# Reading a nanobody interface, mutation by mutation

The starting design is a nanobody that meets its target, an antibiotic biosynthesis monooxygenase from Actinomycetes, mainly through its CDR3 loop. All structures and binding changes here are computed, not measured.

Target sequence: MSGEVRVLVHHHAEEPEEIRRAYHEVSSALAGVPGMLGNELLESVAGRPGFVVLSRWRDLRSFLAWEQGAEHRRSTAPLRPYQDRDLPVPYAIYQVSAAY

Starting design: QVQLQESGGGLVQAGGSLRLSCAASGRTDSIYSMGWFRKAPGKEREFVAAIDLEDGSIYYADSVKGRFAFSRDNAKNTVYLQMNSLKPEDTAVYYCVAGTSYYGSLYIAILYKYWGQGTQVTVSS

This is the structural model for those sequences.
Amino acid sequence: MSGEVRVLVHHHAEEPEEIRRAYHEVSSALAGVPGMLGNELLESVAGRPGFVVLSRWRDLRSFLAWEQGAEHRRSTAPLRPYQDRDLPVPYAIYQVSAAY
Amino acid sequence: QVQLQESGGGLVQAGGSLRLSCAASGRTDSIYSMGWFRKAPGKEREFVAAIDLEDGSIYYADSVKGRFAFSRDNAKNTVYLQMNSLKPEDTAVYYCVAGTSYYGSLYIAILYKYWGQGTQVTVSS
Repeated sequence: MSGEVRVLVHHHAEEPEEIRRAYHEVSSALAGVPGMLGNELLESVAGRPGFVVLSRWRDLRSFLAWEQGAEHRRSTAPLRPYQDRDLPVPYAIYQVSAAY
Repeated sequence: QVQLQESGGGLVQAGGSLRLSCAASGRTDSIYSMGWFRKAPGKEREFVAAIDLEDGSIYYADSVKGRFAFSRDNAKNTVYLQMNSLKPEDTAVYYCVAGTSYYGSLYIAILYKYWGQGTQVTVSS
């Protein structure tokens, strides 16, 4: 538990179904990535409209190996146009400090 | 695999200008972003400016927007940072960076795989 990483990337589109389709395409391509524990598409139900892709990683090292590797940009290409450009921090990295 | 060499730092009076350069060599076809971070004593590394090499978009930190201008020479795998209207607060070691980041992640230091050795910029009052 300690040392697990959560990466949150905010997305928005005029047509939300575009994000849902892109998410499924990206996530099906991520099968077998070392250290990835899973990911989710979160849709806002209150506050700012939009989506968050939440990925879960065993540790920071495994996430960085993937993010800095050759396949990262190709695998995420379908989602990248929908990153929320109106947010000051659309991309955040957290380490799990505690969990129950 | 990718080496980054900065140049152009120095001492300048407040209000002055400096131009930083960064030349990339090696497997430069493996990088998709280039940019600048700076580190002042007692502060965390701070994003300054970066380019997404795929679409050419350039991004600036709010603290330098309007004063700094980022540019690129594709033929030489070189990026530049023109720093105008310099303030004492701009005093820092400036690092050239390169990696695979894109818009949403260009300002996150830990995502950059390649770092230059840094060039000192000192702005006196």

Numbering runs sequentially along each chain, without an antibody scheme. The binder's Tyr32 (CDR1), Asp52 and Glu54 (CDR2) gather around the target's helical Arg73. In CDR3, Tyr102 lies against the target's His72, Arg80 and Gln83, while Ile108, Ile110 and Leu111 cover a largely hydrophobic patch formed by the target's Leu60, Phe63, Tyr91 and Ile93. Each variant is built on the best so far, called the working design.

## Tyr112→Ser

Q: How does Tyr112→Ser look for predicted binding?

A: Very poor, with no reliable pose. This CDR3 tyrosine only grazes the target's Gln68, so direct contacts do not explain the loss. Its ring may support the loop's shape.

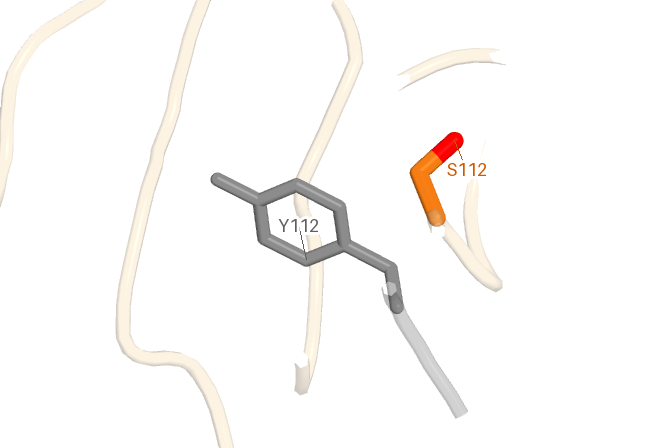
Tyr112→Ser, with no target residue near enough to draw; close-ups show old side chains gray, new ones orange and target residues blue. Each close-up shows one of several predicted models, with close polar atoms joined by dashes; the description keeps to bonds found in a majority of the models.

## Ile108→Thr + Lys113→Arg

Q: If built, would Ile108→Thr + Lys113→Arg be expected to outbind the working design?

A: Probably not; it falls far short and cannot be placed confidently. Ile108 rests on the target's strand residues Tyr91 and Ile93, and Lys113 on its Gln68. A smaller, more polar threonine may suit that strand poorly, but either mutation could be responsible.

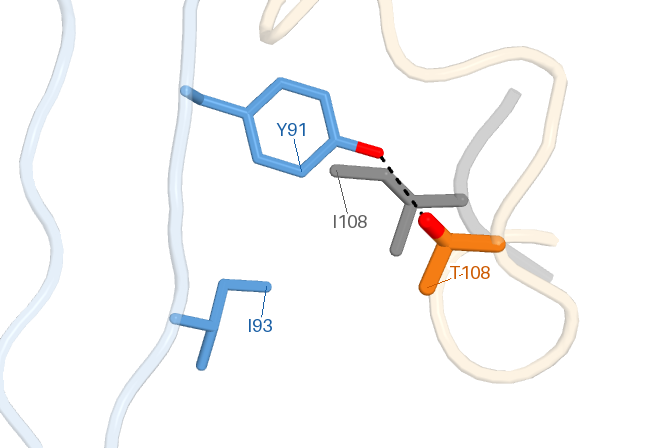
Ile108→Thr beside the target's Tyr91 and Ile93.

## Tyr112→Arg

Q: Is predicted binding impaired by Tyr112→Arg?

A: Yes, severely, and the pose is again uncertain. A long, charged side chain replaces tyrosine no better than a small one, suggesting that the aromatic ring itself matters.

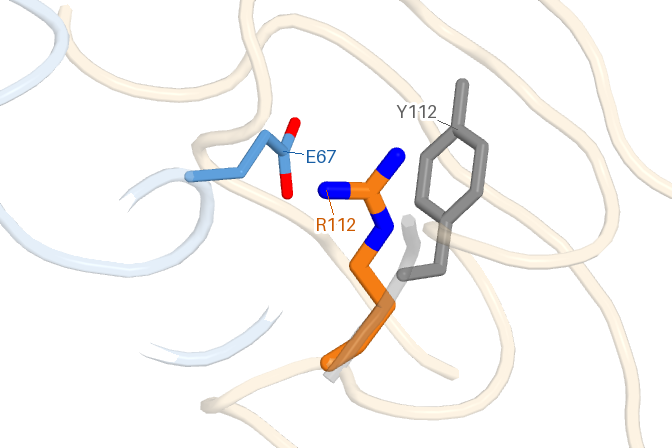
Tyr112→Arg near the target's Glu67.

## Asp55→Glu + Tyr107→Phe

Q: Would Asp55→Glu + Tyr107→Phe be preferred for engaging the target?

A: No; predicted binding is about even, so the working design stays. CDR2 position 55 still only brushes the target's Arg85, and phenylalanine covers the target's Val89 as tyrosine did. Both mutations preserve the side chain's character, and the tyrosine hydroxyl seems dispensable here.

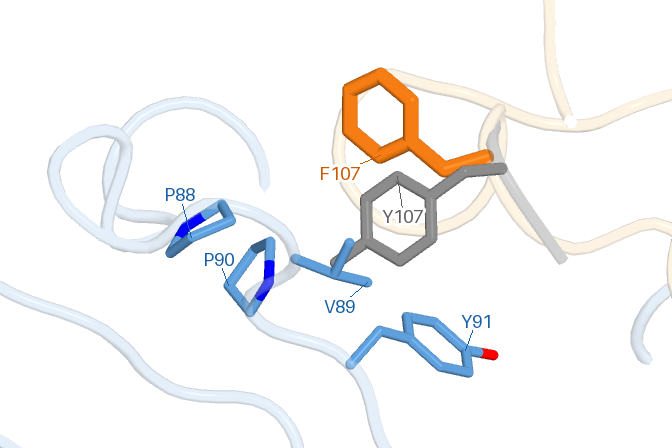
Tyr107→Phe beside the target's Pro88, Val89, Pro90 and Tyr91.

## Tyr102→Asp

Q: What is the outlook for binding with Tyr102→Asp?

A: Promising: predicted binding improves. Tyrosine leans on the target's His72, Arg80 and Gln83, whereas aspartate forms a salt bridge with Arg80 and a hydrogen bond with Gln83. The binder's Asp55 and Ser57 also engage the target's Arg85. Negative charge appears to suit this arginine-rich surface, and Asp102 is carried forward.

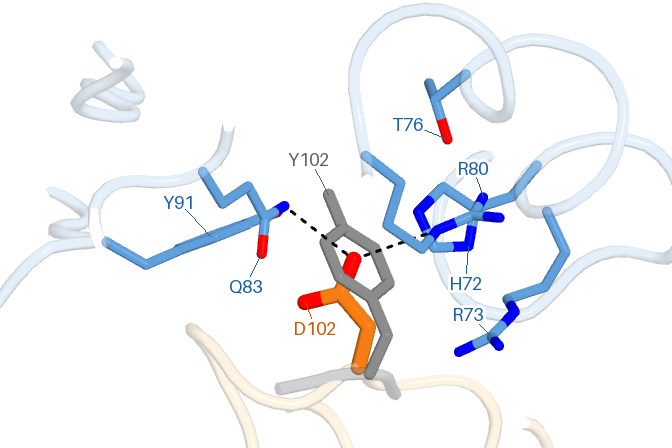
Tyr102→Asp among the target's His72, Arg73, Arg80 and Gln83.

## Ser101→Leu + Gly104→Leu

Q: Would a Ser101→Leu + Gly104→Leu variant beat the working design?

A: Probably not; its predicted binding is far weaker. Position 101 keeps its backbone hydrogen bond to the target's Arg73. Leu104 trades glycine's backbone bond to the target's Gln83 for packing against Gln83, Pro90 and Tyr91. The binder's Ser57, Thr100 and Tyr107 each lose a contact, so the added bulk may shift the loops, though neither leucine can be singled out.

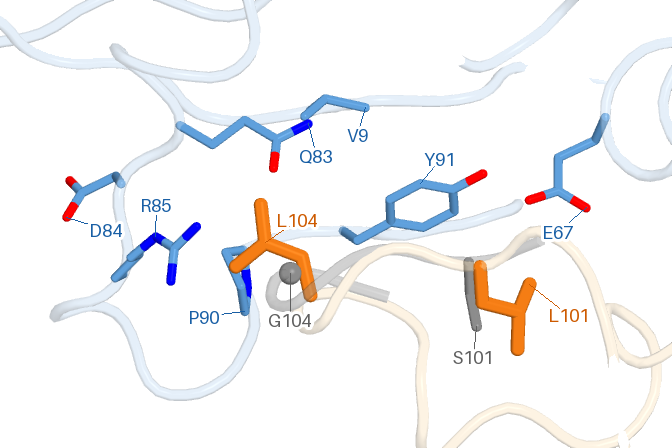
Gly104→Leu and Ser101→Leu, with the target's Glu67, Gln83, Pro90 and Tyr91.

## Ile108→Trp + Ile110→Thr

Q: Does Ile108→Trp + Ile110→Thr harm predicted binding?

A: Yes, greatly, leaving no dependable pose. The two isoleucines cover the target's Tyr91, Ile93 and Leu60. Tryptophan could crowd this patch, or threonine could leave it underfilled.

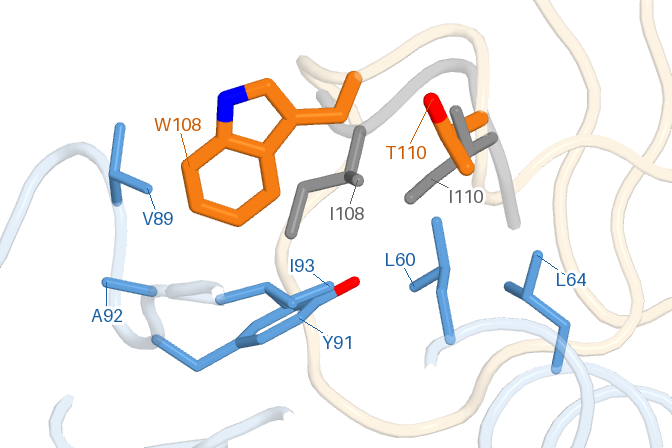
Ile108→Trp and Ile110→Thr near the target's Leu60, Leu64, Tyr91 and Ile93.

## Asp102→Tyr + Tyr107→Gly

Q: Do the predictions prefer Asp102→Tyr + Tyr107→Gly to the working design?

A: No, the working design wins by far, and the variant has no settled pose. Asp102's salt bridge is removed. So is Tyr107's side chain, which by now covers the target's Val89 and Pro90 and hydrogen-bonds to its Tyr91 backbone. The starting design docks with Tyr102, which casts suspicion on the glycine without isolating it.

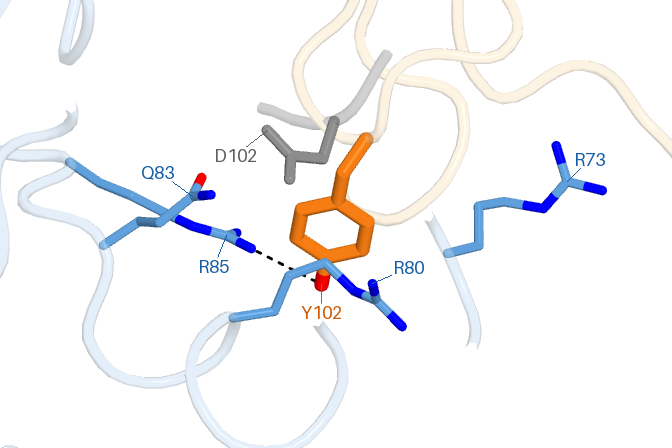
Asp102→Tyr near the target's Arg73, Arg80, Gln83 and Arg85.

## Thr100→Gly + Ile108→Leu

Q: How does predicted binding fare with Thr100→Gly + Ile108→Leu?

A: It deteriorates sharply. Thr100 hydrogen-bonds to the target's Glu67 and touches its Gln68, while glycine holds no lasting contact. Leu108 keeps the target's Tyr91 but exchanges Ile93 for Val89. The binder's Ser101 gains bonds to Glu67 and His72, apparently too little to compensate.

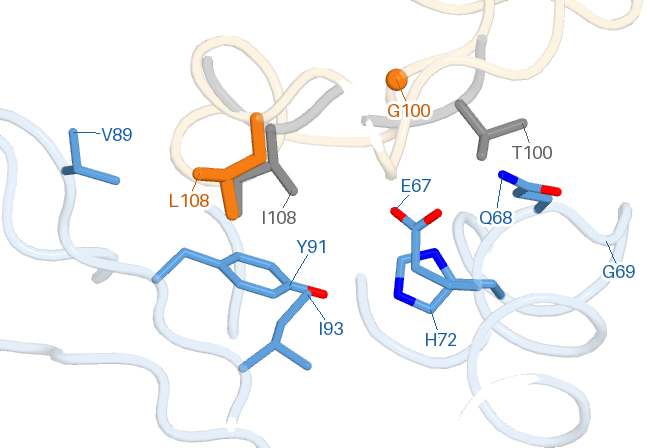
Ile108→Leu and Thr100→Gly, with the target's Glu67, Gln68, Val89, Tyr91 and Ile93.

## Ile110→Ser

Q: Is an Ile110→Ser variant likely to outbind the working design?

A: No; it is predicted to fall far short, without a trustworthy pose. Ile110 packs against the target's helical Leu60, and its backbone bonds to the target's Gln68. Serine could still offer that backbone, so the missing hydrophobic side chain is the likelier cause.

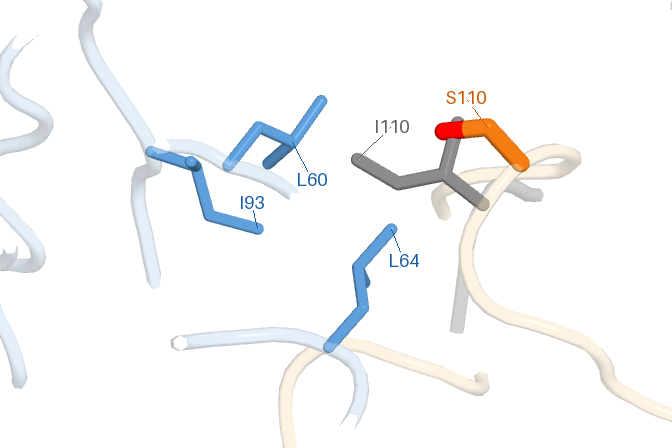
Ile110→Ser laid onto the earlier design's pose, near the target's Leu60, Leu64 and Ile93.

## Ser57→Glu + Tyr112→Ser

Q: Does predicted binding suffer from Ser57→Glu + Tyr112→Ser?

A: Yes, heavily, with no credible pose. Ser57 in CDR2 hydrogen-bonds to the target's Arg85, which glutamate might also pair with. However, Ser112 alone undoes the starting design's pose, so this result says little about Glu57.

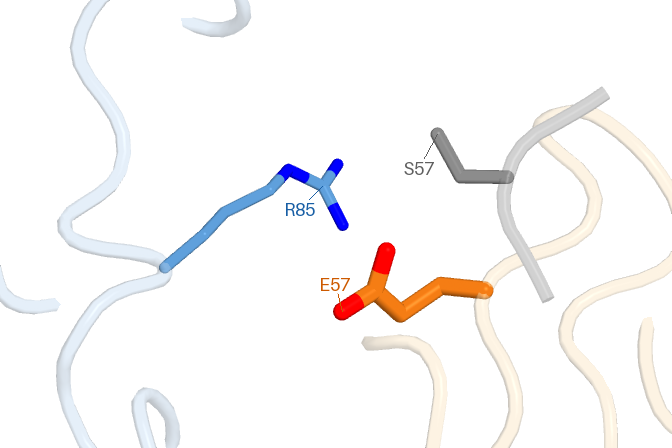
Ser57→Glu beside the target's Arg85.

## Ile108→Met

Q: Would Ile108→Met be the preferred way to engage the target?

A: No, the working design is predicted to bind better. Methionine reaches the same target residues, Tyr91 and Ile93, but the neighboring binder residue Tyr107 slips off the target's Val89 and Pro90. Isoleucine's stiffer, branched shape may hold this stretch in place.

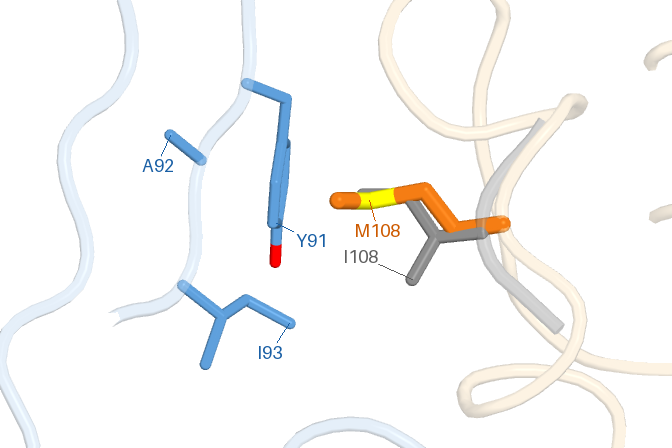
Ile108→Met against the target's Tyr91, Ala92 and Ile93.

## Glu54→Ala + Ser105→Trp

Q: How does Glu54→Ala + Ser105→Trp look for binding?

A: Poor; predicted binding drops steeply. Alanine gives up Glu54's salt bridges to the target's Arg73 and Arg80, and the binder's Asp52 loses Arg73 too, although Asp102 picks it up. Trp105 adds the target's Pro90 to serine's contact with Tyr91. Lost charge pairing, excess bulk or both could be at fault.

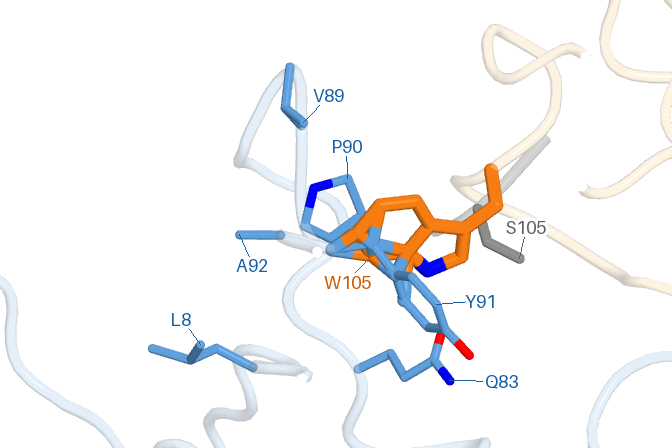
Ser105→Trp near the target's Gln83, Val89, Pro90 and Tyr91.

## Glu54→Lys + Thr100→Lys

Q: If made, would Glu54→Lys + Thr100→Lys bind better than the working design?

A: Probably not; the prediction puts it far behind. Lys54 forfeits both salt bridges and merely skims the target's Arg73. Lys100 loses threonine's bonds to the target's Glu67 and makes only glancing contacts. Two added positive charges plausibly sit badly beside the target's arginines.

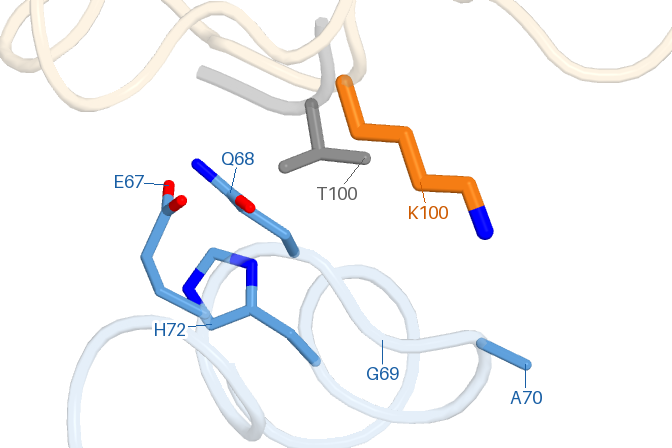
Thr100→Lys near the target's Glu67, Gln68, Gly69 and His72.

## Asp52→Gln + Leu111→Phe

Q: Is binding expected to be impaired by Asp52→Gln + Leu111→Phe?

A: Yes, drastically, and no convincing pose emerges. Neutral glutamine cannot reproduce Asp52's salt bridge to the target's Arg73. Leu111 nestles among the target's Phe63, Glu67 and Ile93, where a rigid ring may not fit. The two effects cannot be separated.

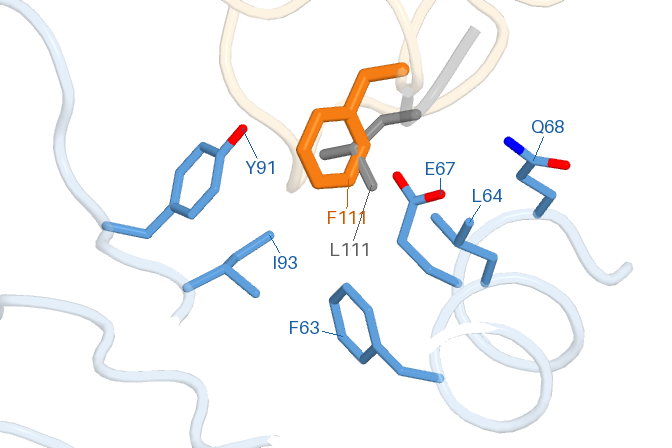
Leu111→Phe among the target's Phe63, Leu64, Glu67, Tyr91 and Ile93.

## Tyr32→Trp + Ser105→Ala

Q: Would Tyr32→Trp + Ser105→Ala be chosen over the working design?

A: Yes, it is predicted to bind better, and both mutations are carried forward. Position 32 still lies against the target's Arg73, and position 105 against its Tyr91. The binder's Asp102 switches its salt bridge from Arg80 to Arg73. A broader ring may suit the arginine, and a methyl group the tyrosine, but the contacts do not clearly explain the gain.

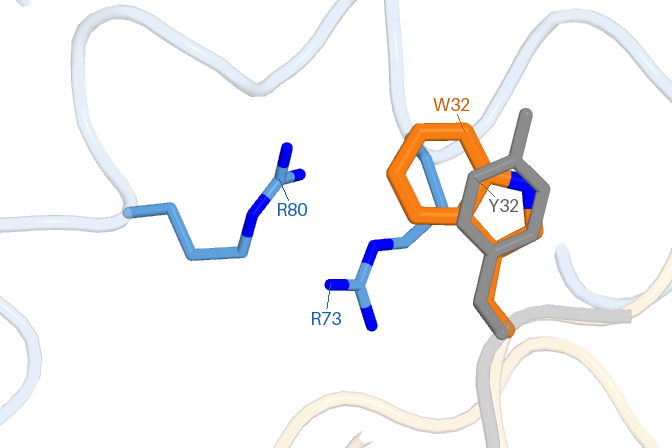
Tyr32→Trp beside the target's Arg73 and Arg80.

## Asp55→Tyr + Ser101→Tyr

Q: What do Asp55→Tyr + Ser101→Tyr mean for predicted binding?

A: A large decline. Tyr55 abandons the salt bridge to the target's Arg85. Tyr101 lies against the target's Arg73 and Arg80 but loses the backbone bond to Arg73, and the binder's Asp52 loses its salt bridge there. Ring packing seems a poor substitute for these polar links.

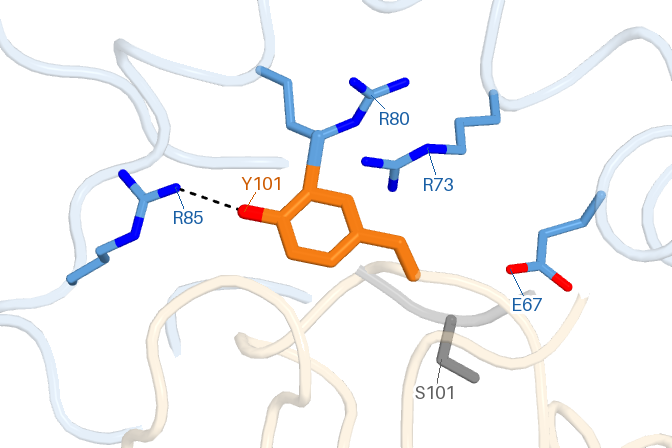
Ser101→Tyr near the target's Glu67, Arg73, Arg80 and Arg85.

## Gly104→Ile + Tyr107→Arg

Q: Would a Gly104→Ile + Tyr107→Arg variant outbind the working design?

A: Most likely, yes; predicted binding improves, and both are kept. Glycine scarcely reaches the target, whereas Ile104 packs against its Gln83, Arg85, Pro90 and Tyr91. Position 107 moves its hydrogen bond from the target's Tyr91 backbone to that of Pro88, and Asp102 regains Arg80. Filling space at 104 may help, though credit belongs to the pair. The earlier Leu104 design differs in shape and accompanying mutations, so it does not rule out bulk here.

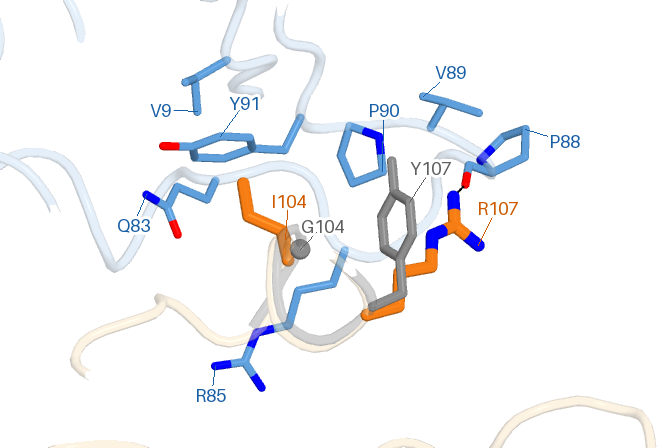
Gly104→Ile and Tyr107→Arg by the target's Gln83, Arg85, Pro88, Pro90 and Tyr91.

## Asp102→Tyr

Q: Does Asp102→Tyr weaken predicted binding?

A: Yes, and Asp102 stays. Tyrosine touches more of the target, including hydrogen bonds to His72 and Thr76, but surrenders salt bridges to Arg73 and Arg80. As in the earlier swap, charge pairing appears to outweigh broader contact.

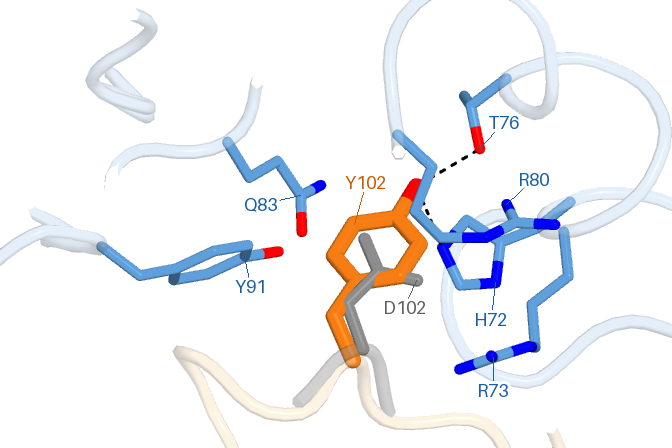
Asp102→Tyr among the target's His72, Arg73, Thr76, Arg80, Gln83 and Tyr91.

## The best design and what the target wants

The best design carries Tyr32→Trp + Tyr102→Asp + Gly104→Ile + Ser105→Ala + Tyr107→Arg. It has a confidently modelled interface and is predicted to bind far better than the starting design.

Final design: QVQLQESGGGLVQAGGSLRLSCAASGRTDSIWSMGWFRKAPGKEREFVAAIDLEDGSIYYADSVKGRFAFSRDNAKNTVYLQMNSLKPEDTAVYYCVAGTSDYIALRIAILYKYWGQGTQVTVSS

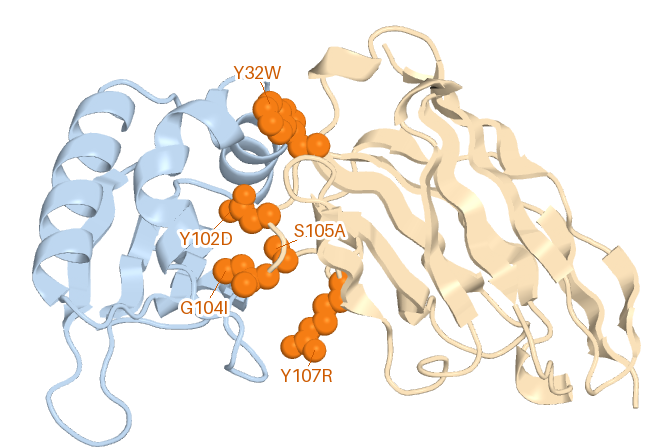
The final complex, with the target pale blue, the binder pale orange and side chains that differ from the start as orange spheres.

The predictions favor acidic side chains facing the target's Arg73, Arg80 and Arg85. The evidence is cleanest for the binder's Asp102, with Asp52, Glu54 and Asp55 completing the network. Small polar Thr100 and Ser101 hydrogen-bond along the target's Glu67 to Arg73 stretch.

They also favor medium-sized aliphatic side chains, the binder's Ile108, Ile110 and Leu111, on the patch around the target's Leu60, Phe63 and Tyr91. Trp32 with Ala105, and Ile104 with Arg107, are supported only as pairs.

The predictions argue against replacing Tyr112, despite its slight contact, and against serine at 110 or methionine at 108. More tentatively, since these changes come in pairs, they disfavor removing or reversing the CDR2 negative charges, enlarging Ser101, and placing large rings at 105, 108 or 111.